# Changing a nanobody against an AlpA family regulator

The target was an AlpA family transcriptional regulator from Sutterella.

Target sequence: MTKKKPTENEVNGLDQGRPAQHSEKAGFPFFYLRLRMVCEITGLSKTTVYEYSRNDPDFPKPVKLGATCTAWRSDELAAWMDSRPRALMEGMA

Starting nanobody (VHH), numbered sequentially rather than by an antibody scheme: QVQLQESGGGLVQPGGSLRLSCAASGRISSINLLSWFRQAPGKEREFVATATWSGSTTFYADSVQGRFTVSRDNAKNTVYLQMNSLKPEDTAVYYCAIMLRLSSGRYGLYWGQGTQVTVSS

A model of the two together, with the target as the first chain:
């Protein structure tokens, strides 16, 4: 985990240059979540977050904000959490 | 289904303090993440602070580190931003964002409508 947090520009997604029509839906901006935040939100270990990032086609792909700064979009993570299949509850009734 | 109500903004002199509140209402099972953003006139929305609901992990923009503190009241589903040593450059509309789980089990990311903070003599 890098100790250096993203610059203000990286946190605010200024990489898009212009806040053009692509993100004009007011009230739905996203922000970046670093590994520690992702682990706490999802309950997954650091190892599992990286494993899912590489191998799970449904898990949000991380974004590199710099050479050593990896983050996940808040909106994609919420959608992934919302889309998790319900467990089959055999024997729990 | 979820409504966020921000409050606590206003006009304050440089060096002063304000406490913003963001109350979440609706059929909420739990809150996962809370964040504050701001947007000054003519500028893009910028990150201010974020924390897990437990408070165990927090992250602040460099421009507010040491002056702003995020907290919450679990019983009221309310998020706070304590802003001290305010400067004119802190003038902006402040927005809260909350990632939460509904009673139905669904997750969502919700944004408030914003509250104006003006730091001026």

All structures and binding effects here are model predictions, and experiments might show otherwise.

## 1. Positions 52 and 56

The variant with isoleucine in place of Thr52 and threonine in place of Ser56 was predicted to bind more loosely than the starting design. Both original CDR2 residues had hydrogen-bonded to target Glu40. The variant had no reliable pose, so its contacts were unknown, but isoleucine is bulkier and lacks a hydroxyl, which may have suited the carboxylate poorly. The starting sequence remained the working design.

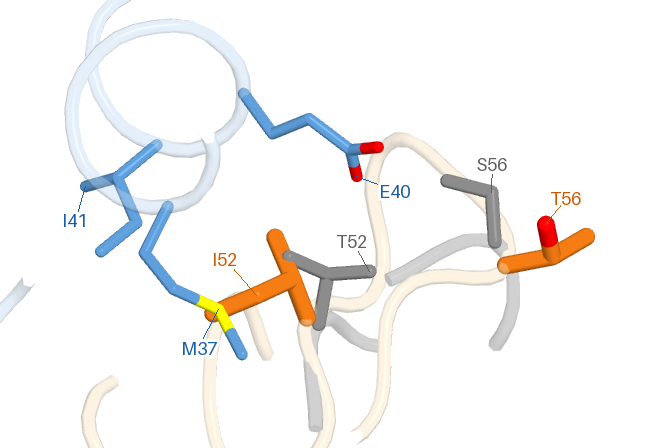
Isoleucine in place of Thr52 and threonine in place of Ser56 are overlaid on the earlier pose, with old side chains gray, new ones orange, and target Met37, Glu40 and Ile41 blue. The close-ups each come from a single predicted structure, whose polar contacts are dashed; the text goes by what most predictions agree on, which may be fewer bonds.

## 2. Positions 35 and 106

With leucine in place of Ser35 and tyrosine in place of Arg106, predicted affinity fell. Ser35 in CDR1 had rested against target Phe31, while Arg106 in CDR3 had formed a salt bridge with target Asp82. No dependable pose emerged. Losing the charge pair or crowding the phenylalanine could each have contributed.

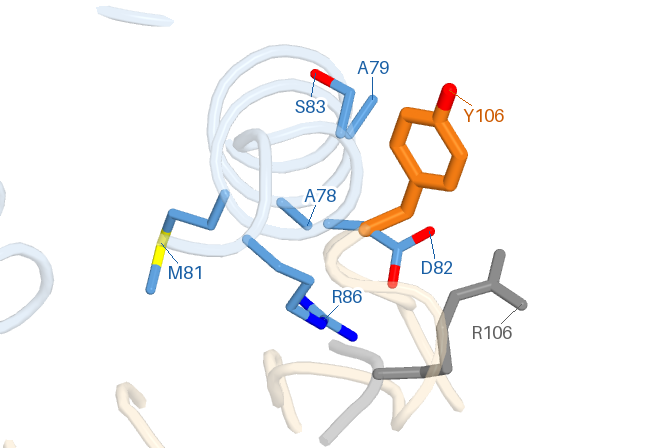
Tyrosine in place of Arg106 is overlaid on the earlier pose near target Asp82 and Arg86.

## 3. Positions 33, 50 and 105

Isoleucine in place of Leu33, glycine in place of Thr50 and proline in place of Gly105 were a predicted setback. The binder's Leu33 had lain on a hydrophobic patch of target Phe31, Leu33, Met37 and Ile41. Thr50 had also met target Met37, and Gly105 had grazed target Arg86. The new arrangement was uncertain, but reshaping one side chain and removing another may have loosened the packing.

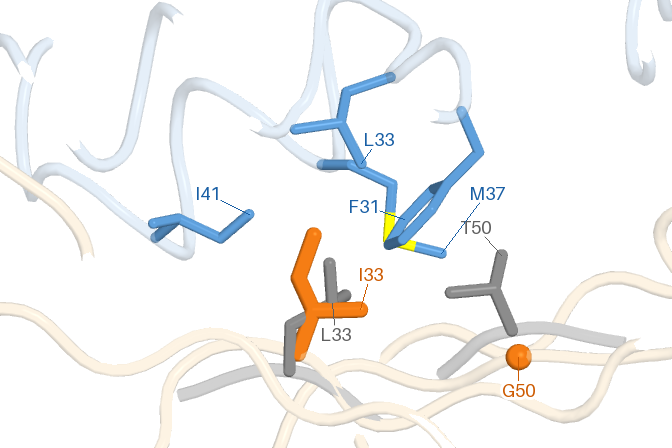
Isoleucine in place of binder Leu33 and glycine in place of Thr50 are overlaid on the earlier pose near target Phe31, Met37 and Ile41.

## 4. Positions 33, 51 and 107

The binder with arginine in place of Leu33, leucine in place of Ala51 and valine in place of Tyr107 was modelled as looser than the working design. Ala51 had only brushed target Met37, whereas Tyr107 had leaned on target Met81 and Asp82, with a backbone hydrogen bond to the latter. The variant could not be placed reliably. A charge in the hydrophobic patch and the missing ring were both plausible costs.

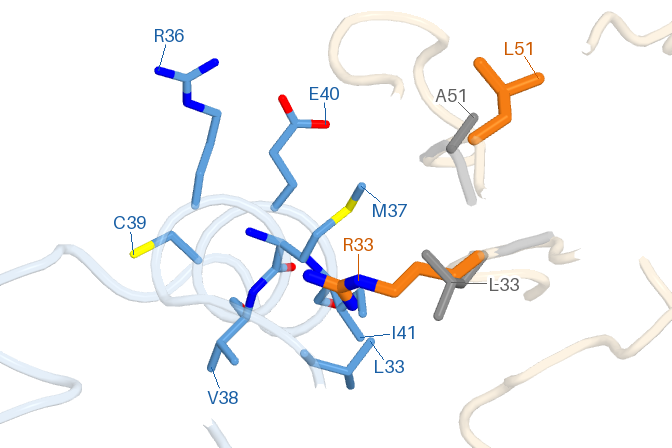
Arginine in place of binder Leu33 and leucine in place of Ala51 are overlaid on the earlier pose near target Leu33, Met37 and Ile41.

## 5. Positions 52, 54 and 59

With tyrosine in place of Thr52, lysine in place of Ser54 and aspartate in place of Phe59, computed affinity dropped. In CDR2, Thr52 and Ser54 had hydrogen-bonded to target Glu40, and Phe59 had covered target Met37. The new contacts were unresolved. Aspartate is a poor partner for methionine, and the larger residues may have fitted badly around the glutamate.

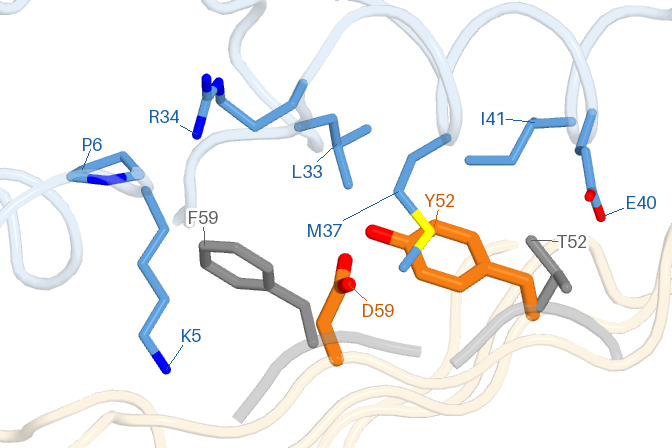
Tyrosine in place of Thr52 and aspartate in place of Phe59 are overlaid on the earlier pose near target Met37 and Glu40.

## 6. Positions 32 and 99

Leucine in place of Asn32 and isoleucine in place of Met99 were a predicted improvement, and both entered the working design. Asn32 in CDR1 had hardly reached target Ile41 and Met81, but in the shifted pose leucine nestled against both. In CDR3, Met99 had packed against target Ile41, Ser74 and Ala78, while isoleucine made only glancing contacts. The new hydrophobic packing at position 32 offered an explanation, although neither change was tested alone.

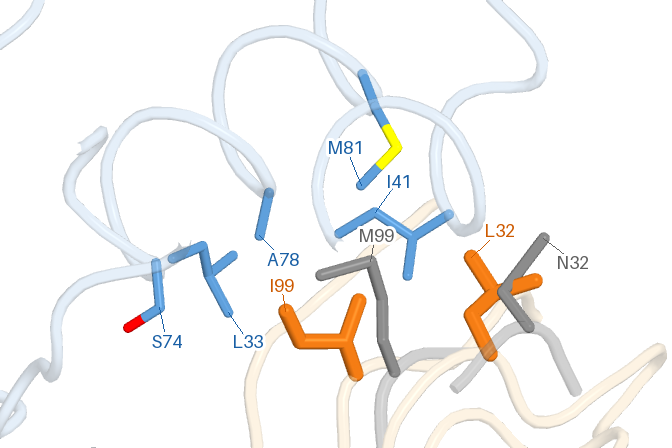
Leucine in place of Asn32 and isoleucine in place of Met99 appear with target Ile41, Ser74, Ala78 and Met81.

## 7. Positions 52, 56 and 108

The variant with lysine in place of Thr52, aspartate in place of Ser56 and tyrosine in place of Gly108 was predicted to be far looser than the working design. Thr52 and Ser56 had hydrogen-bonded to target Glu40, and Gly108 had skimmed target Ala78. Without a trustworthy pose, repulsion between the aspartate and the glutamate, or crowding by the larger residues, remained conjecture.

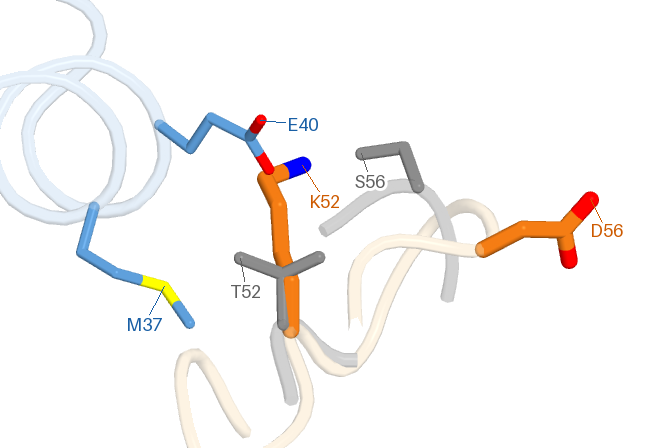
Lysine in place of Thr52 and aspartate in place of Ser56 are overlaid on the earlier pose near target Met37 and Glu40.

## 8. Positions 54, 59 and 105

With threonine in place of Ser54, tyrosine in place of Phe59 and serine in place of Gly105, predicted affinity stayed about where it was. The pose moved, yet Tyr59 still covered target Met37 and position 105 still grazed target Arg86. Position 54 lost only a faint contact with target Glu40. These mild changes were not carried forward.

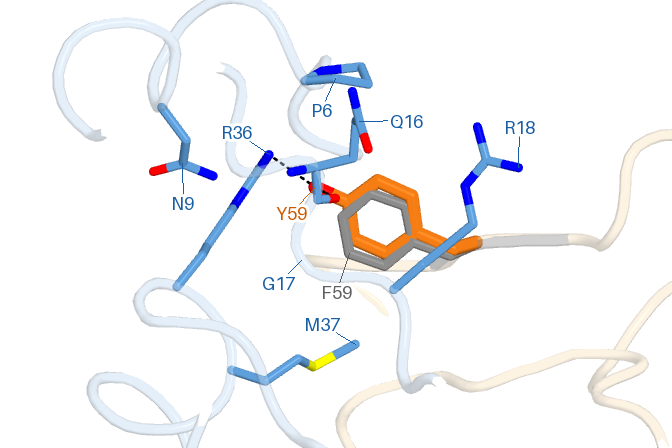
Tyrosine in place of Phe59 appears near target Gly17, Arg18 and Met37, with the old binder overlaid on the new pose.

## 9. Positions 57 and 99

Glutamate in place of Thr57 and valine in place of Ile99 were computed to be roughly a wash, and neither was kept. Glu57 retained the packing against target Arg36 and Met37, and Val99 only brushed target Met81. As the pose shifted, binder positions 52 and 57 lost their hydrogen bonds to target Glu40. Either those bonds were dispensable or something compensated, perhaps attraction between the new glutamate and target Arg36.

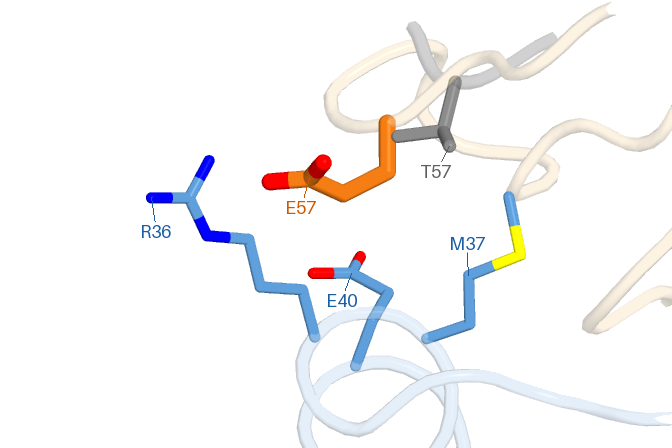
Glutamate in place of Thr57 appears with target Arg36, Met37 and Glu40.

## 10. Positions 34, 59 and 102

The variant with asparagine in place of Leu34, leucine in place of Phe59 and alanine in place of Leu102 was predicted to bind far more tightly, and it became the working design. Leu59 lay against target Met37, as phenylalanine had. Positions 34 in CDR1 and 102 in CDR3 had no consistent target contact before or after. The pose shifted, but these contacts did not explain the gain.

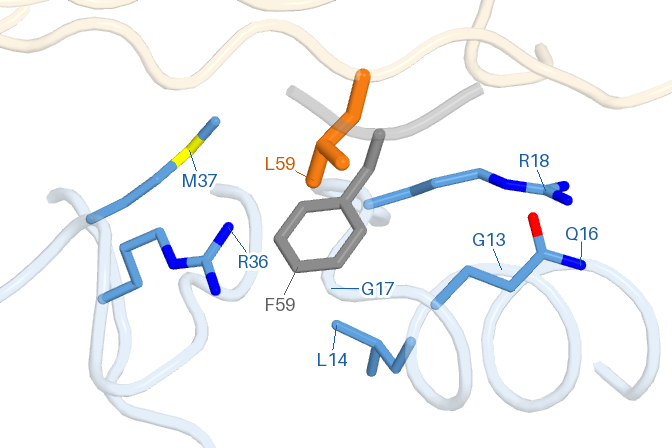
Leucine in place of Phe59 appears with target Gly17, Arg18 and Met37.

## 11. Positions 32, 107 and 109

With isoleucine in place of Leu32, methionine in place of Tyr107 and alanine in place of Leu109, modelled affinity fell sharply. Leu32 and Tyr107 had both met target Met81, and Leu109 in CDR3 had spanned target Phe31, Ser74 and Asp75. No reliable pose was found. All the replacements were nonpolar, suggesting that size and shape mattered as well as hydrophobicity.

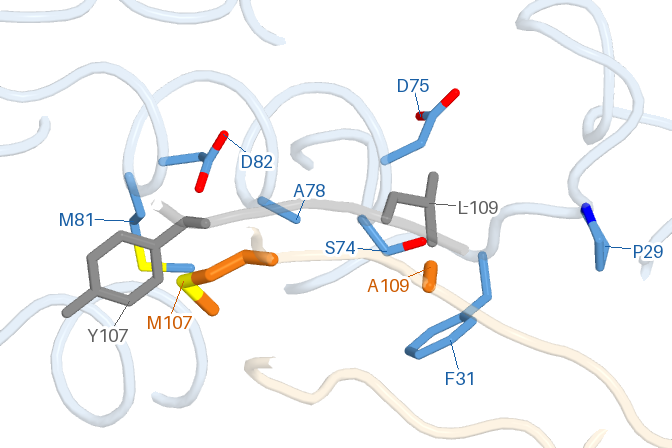
Methionine in place of Tyr107 and alanine in place of Leu109 appear with target Phe31, Ser74, Met81 and Asp82.

## 12. Positions 32 and 35

Valine in place of Leu32 and asparagine in place of Ser35 were a large predicted setback. Leu32 had bridged target Ile41 and Met81, and Ser35 had sat against target Phe31. The new pose was uncertain. Valine may have been too short to reach, or asparagine too bulky and polar beside the ring.

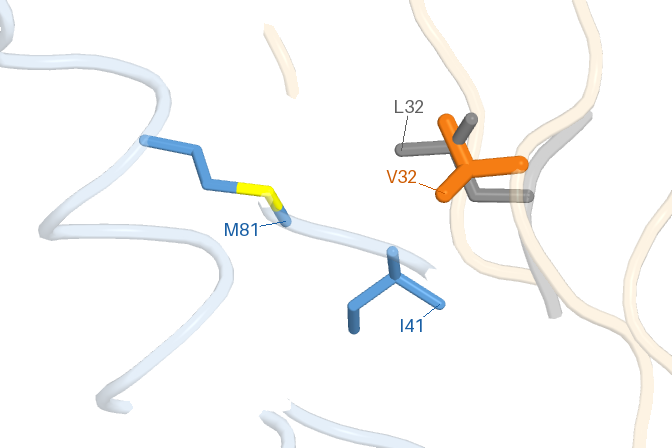
Valine in place of Leu32 appears with target Ile41 and Met81.

## 13. Positions 55, 99 and 107

The binder with asparagine in place of Gly55, histidine in place of Ile99 and asparagine in place of Tyr107 was computed to be far looser than the working design. Gly55 had brushed target Glu40, and Ile99 had lightly touched target Leu33, Ile41, Ser74 and Met81. The new contacts could not be established. Added polarity beside that mostly hydrophobic surface may have hurt, as may losing the tyrosine's packing against target Met81.

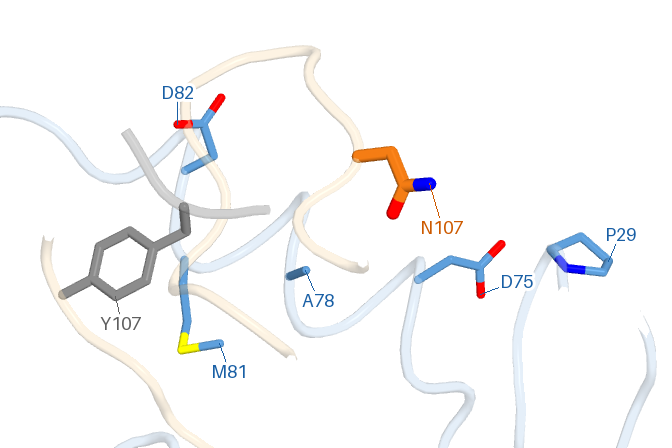
Asparagine in place of Tyr107 is overlaid on the earlier pose near target Met81 and Asp82.

## 14. Positions 32, 57 and 107

With asparagine in place of Leu32, serine in place of Thr57 and phenylalanine in place of Tyr107, predicted affinity dropped steeply. Asn32 kept target Ile41 but lost target Met81. Ser57 traded packing against target Arg36 for a hydrogen bond, and Phe107 preserved the tyrosine's contacts. In the shifted pose, binder Leu59 left target Met37, and binder Arg101 approached the like-charged target Arg86. Lost packing and new repulsion could both have contributed.

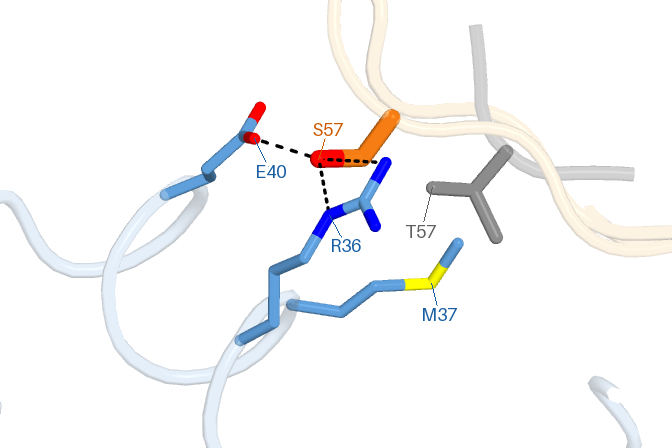
Serine in place of Thr57 appears with target Arg36, Met37 and Glu40.

## 15. Positions 107 and 109

Phenylalanine in place of Tyr107 and asparagine in place of Leu109 were modelled as a severe setback. This variant had no dependable pose. Since phenylalanine had preserved the contacts with target Met81 and Asp82 in the previous variant, suspicion fell on the polar asparagine beside target Phe31. A cost from removing the tyrosine hydroxyl could not be excluded.

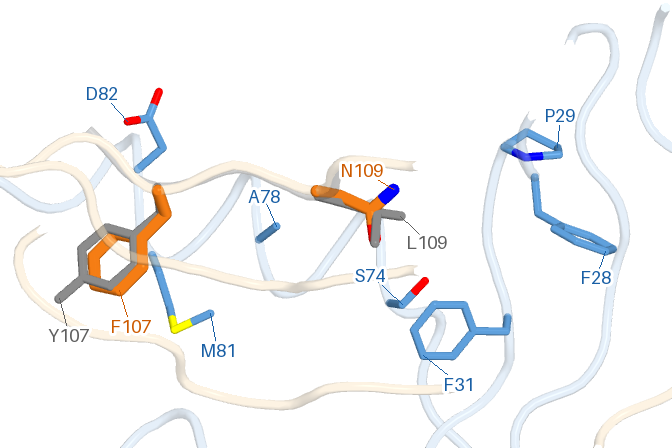
Phenylalanine in place of Tyr107 and asparagine in place of Leu109 are overlaid on the earlier pose near target Phe31, Met81 and Asp82.

## 16. Positions 33, 56 and 101

The binder with phenylalanine in place of Leu33, glycine in place of Ser56 and glutamine in place of Arg101 was predicted to be tighter, and it became the working design. Phe33 kept the contacts with target Phe31, Met37 and Ile41 and also reached target Pro19 and Leu33. Ser56 had only grazed target Glu40, and neither Gly56 nor Gln101 made steady contact.

As the pose moved, binder Ile99 took over from Leu32 against target Ile41, while binder Ser35 and Thr50 left target Phe31 and Met37, respectively. Broader coverage by the ring was a plausible cause of the gain, though the changes were not separated.

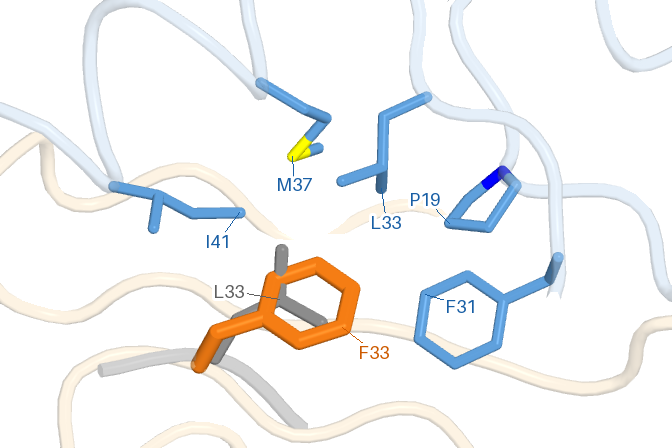
Phenylalanine in place of binder Leu33 appears with target Pro19, Phe31, Leu33, Met37 and Ile41.

## 17. Positions 59, 105 and 107

With glutamine in place of Leu59, proline in place of Gly105 and aspartate in place of Tyr107, computed affinity fell a long way. Leu59 had rested on target Gly17, Arg18 and Met37, and Gly105 had skimmed target Arg86. No pose could be trusted. Aspartate would replace a packed ring with a like charge beside target Asp82, while glutamine may have weakened packing and proline constrained CDR3.

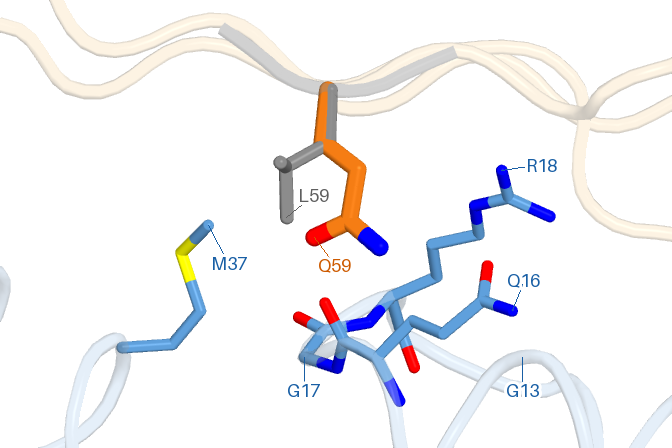
Glutamine in place of Leu59 is overlaid on the earlier pose near target Gly17, Arg18 and Met37.

## 18. Positions 57, 106 and 107

Serine in place of Thr57, serine in place of Arg106 and phenylalanine in place of Tyr107 were a predicted setback. Ser57 kept the hydrogen bonds to target Arg36 and Glu40 but lost the packing against target Arg36 and Met37. Ser106 gave up the salt bridge to target Asp82, while Phe107 held the tyrosine's contacts. The losses apparently outweighed any relief from removing a positive charge near target Arg86.

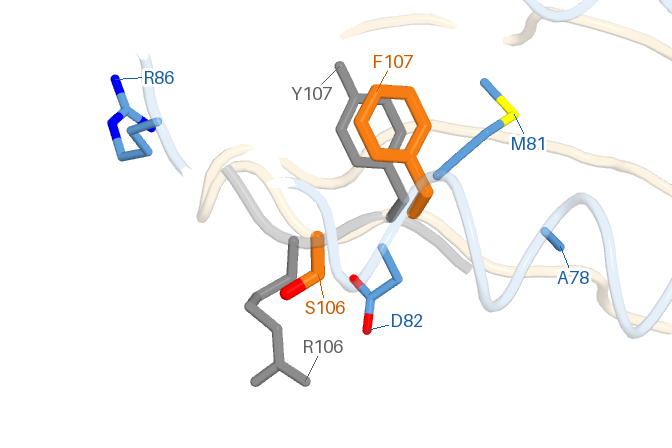
Serine in place of Arg106 and phenylalanine in place of Tyr107 appear with target Met81, Asp82 and Arg86.

## 19. Positions 55 and 57

The variant with arginine in place of Gly55 and asparagine in place of Thr57 was predicted to be far looser than the working design. In a shifted pose, Arg55 lay against target Glu40, which glycine had only brushed, and binder Trp111 reached target Phe28. Asn57 still hydrogen-bonded to target Glu40 but lost the bond to target Arg36 and the packing against target Met37. Those losses, or strain from replacing a loop glycine, may have outweighed the added contacts.

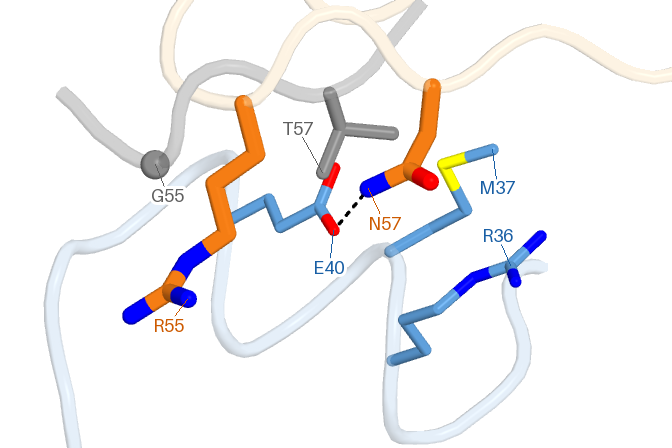
Arginine in place of Gly55 and asparagine in place of Thr57 appear with target Arg36, Met37 and Glu40.

## What the predictions favored

The best design was variant 16, which also carried the changes from variants 6 and 10. It was predicted to bind far better than the start, with moderate confidence in its interface.

Final sequence: QVQLQESGGGLVQPGGSLRLSCAASGRISSILFNSWFRQAPGKEREFVATATWSGGTTLYADSVQGRFTVSRDNAKNTVYLQMNSLKPEDTAVYYCAIILQASSGRYGLYWGQGTQVTVSS

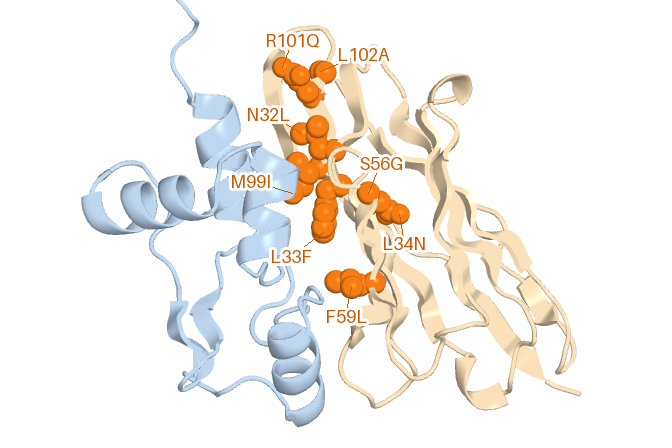
The final complex shows the target in pale blue, the binder in pale orange, and side chains that differ from the start as orange spheres.

The predictions favored well-fitted hydrophobic side chains over target Phe31, Leu33, Met37 and Ile41, supplied by binder Phe33, Leu59, Ile99 and Leu109. Leucine also appeared to be preferred at binder position 32. The unchanged framework extended the interface: Phe37 and Trp111 met target Phe31, Phe47 lay on target Arg18 and Pro19, and Asp62 formed a salt bridge with target Arg18.

Around target Glu40, the models favored small hydroxyl-bearing residues, notably binder Thr52 and Thr57, the latter also engaging target Arg36 and Met37. At target Met81 and Asp82, they favored a positive charge at binder position 106 and tyrosine at 107.

Because changes always came in groups, these preferences remained inferences. On that footing, the predictions argued against bulk at binder position 52, charge at 33 or 59, smaller or polar residues at 32 and 109, and giving up Arg106 or Tyr107.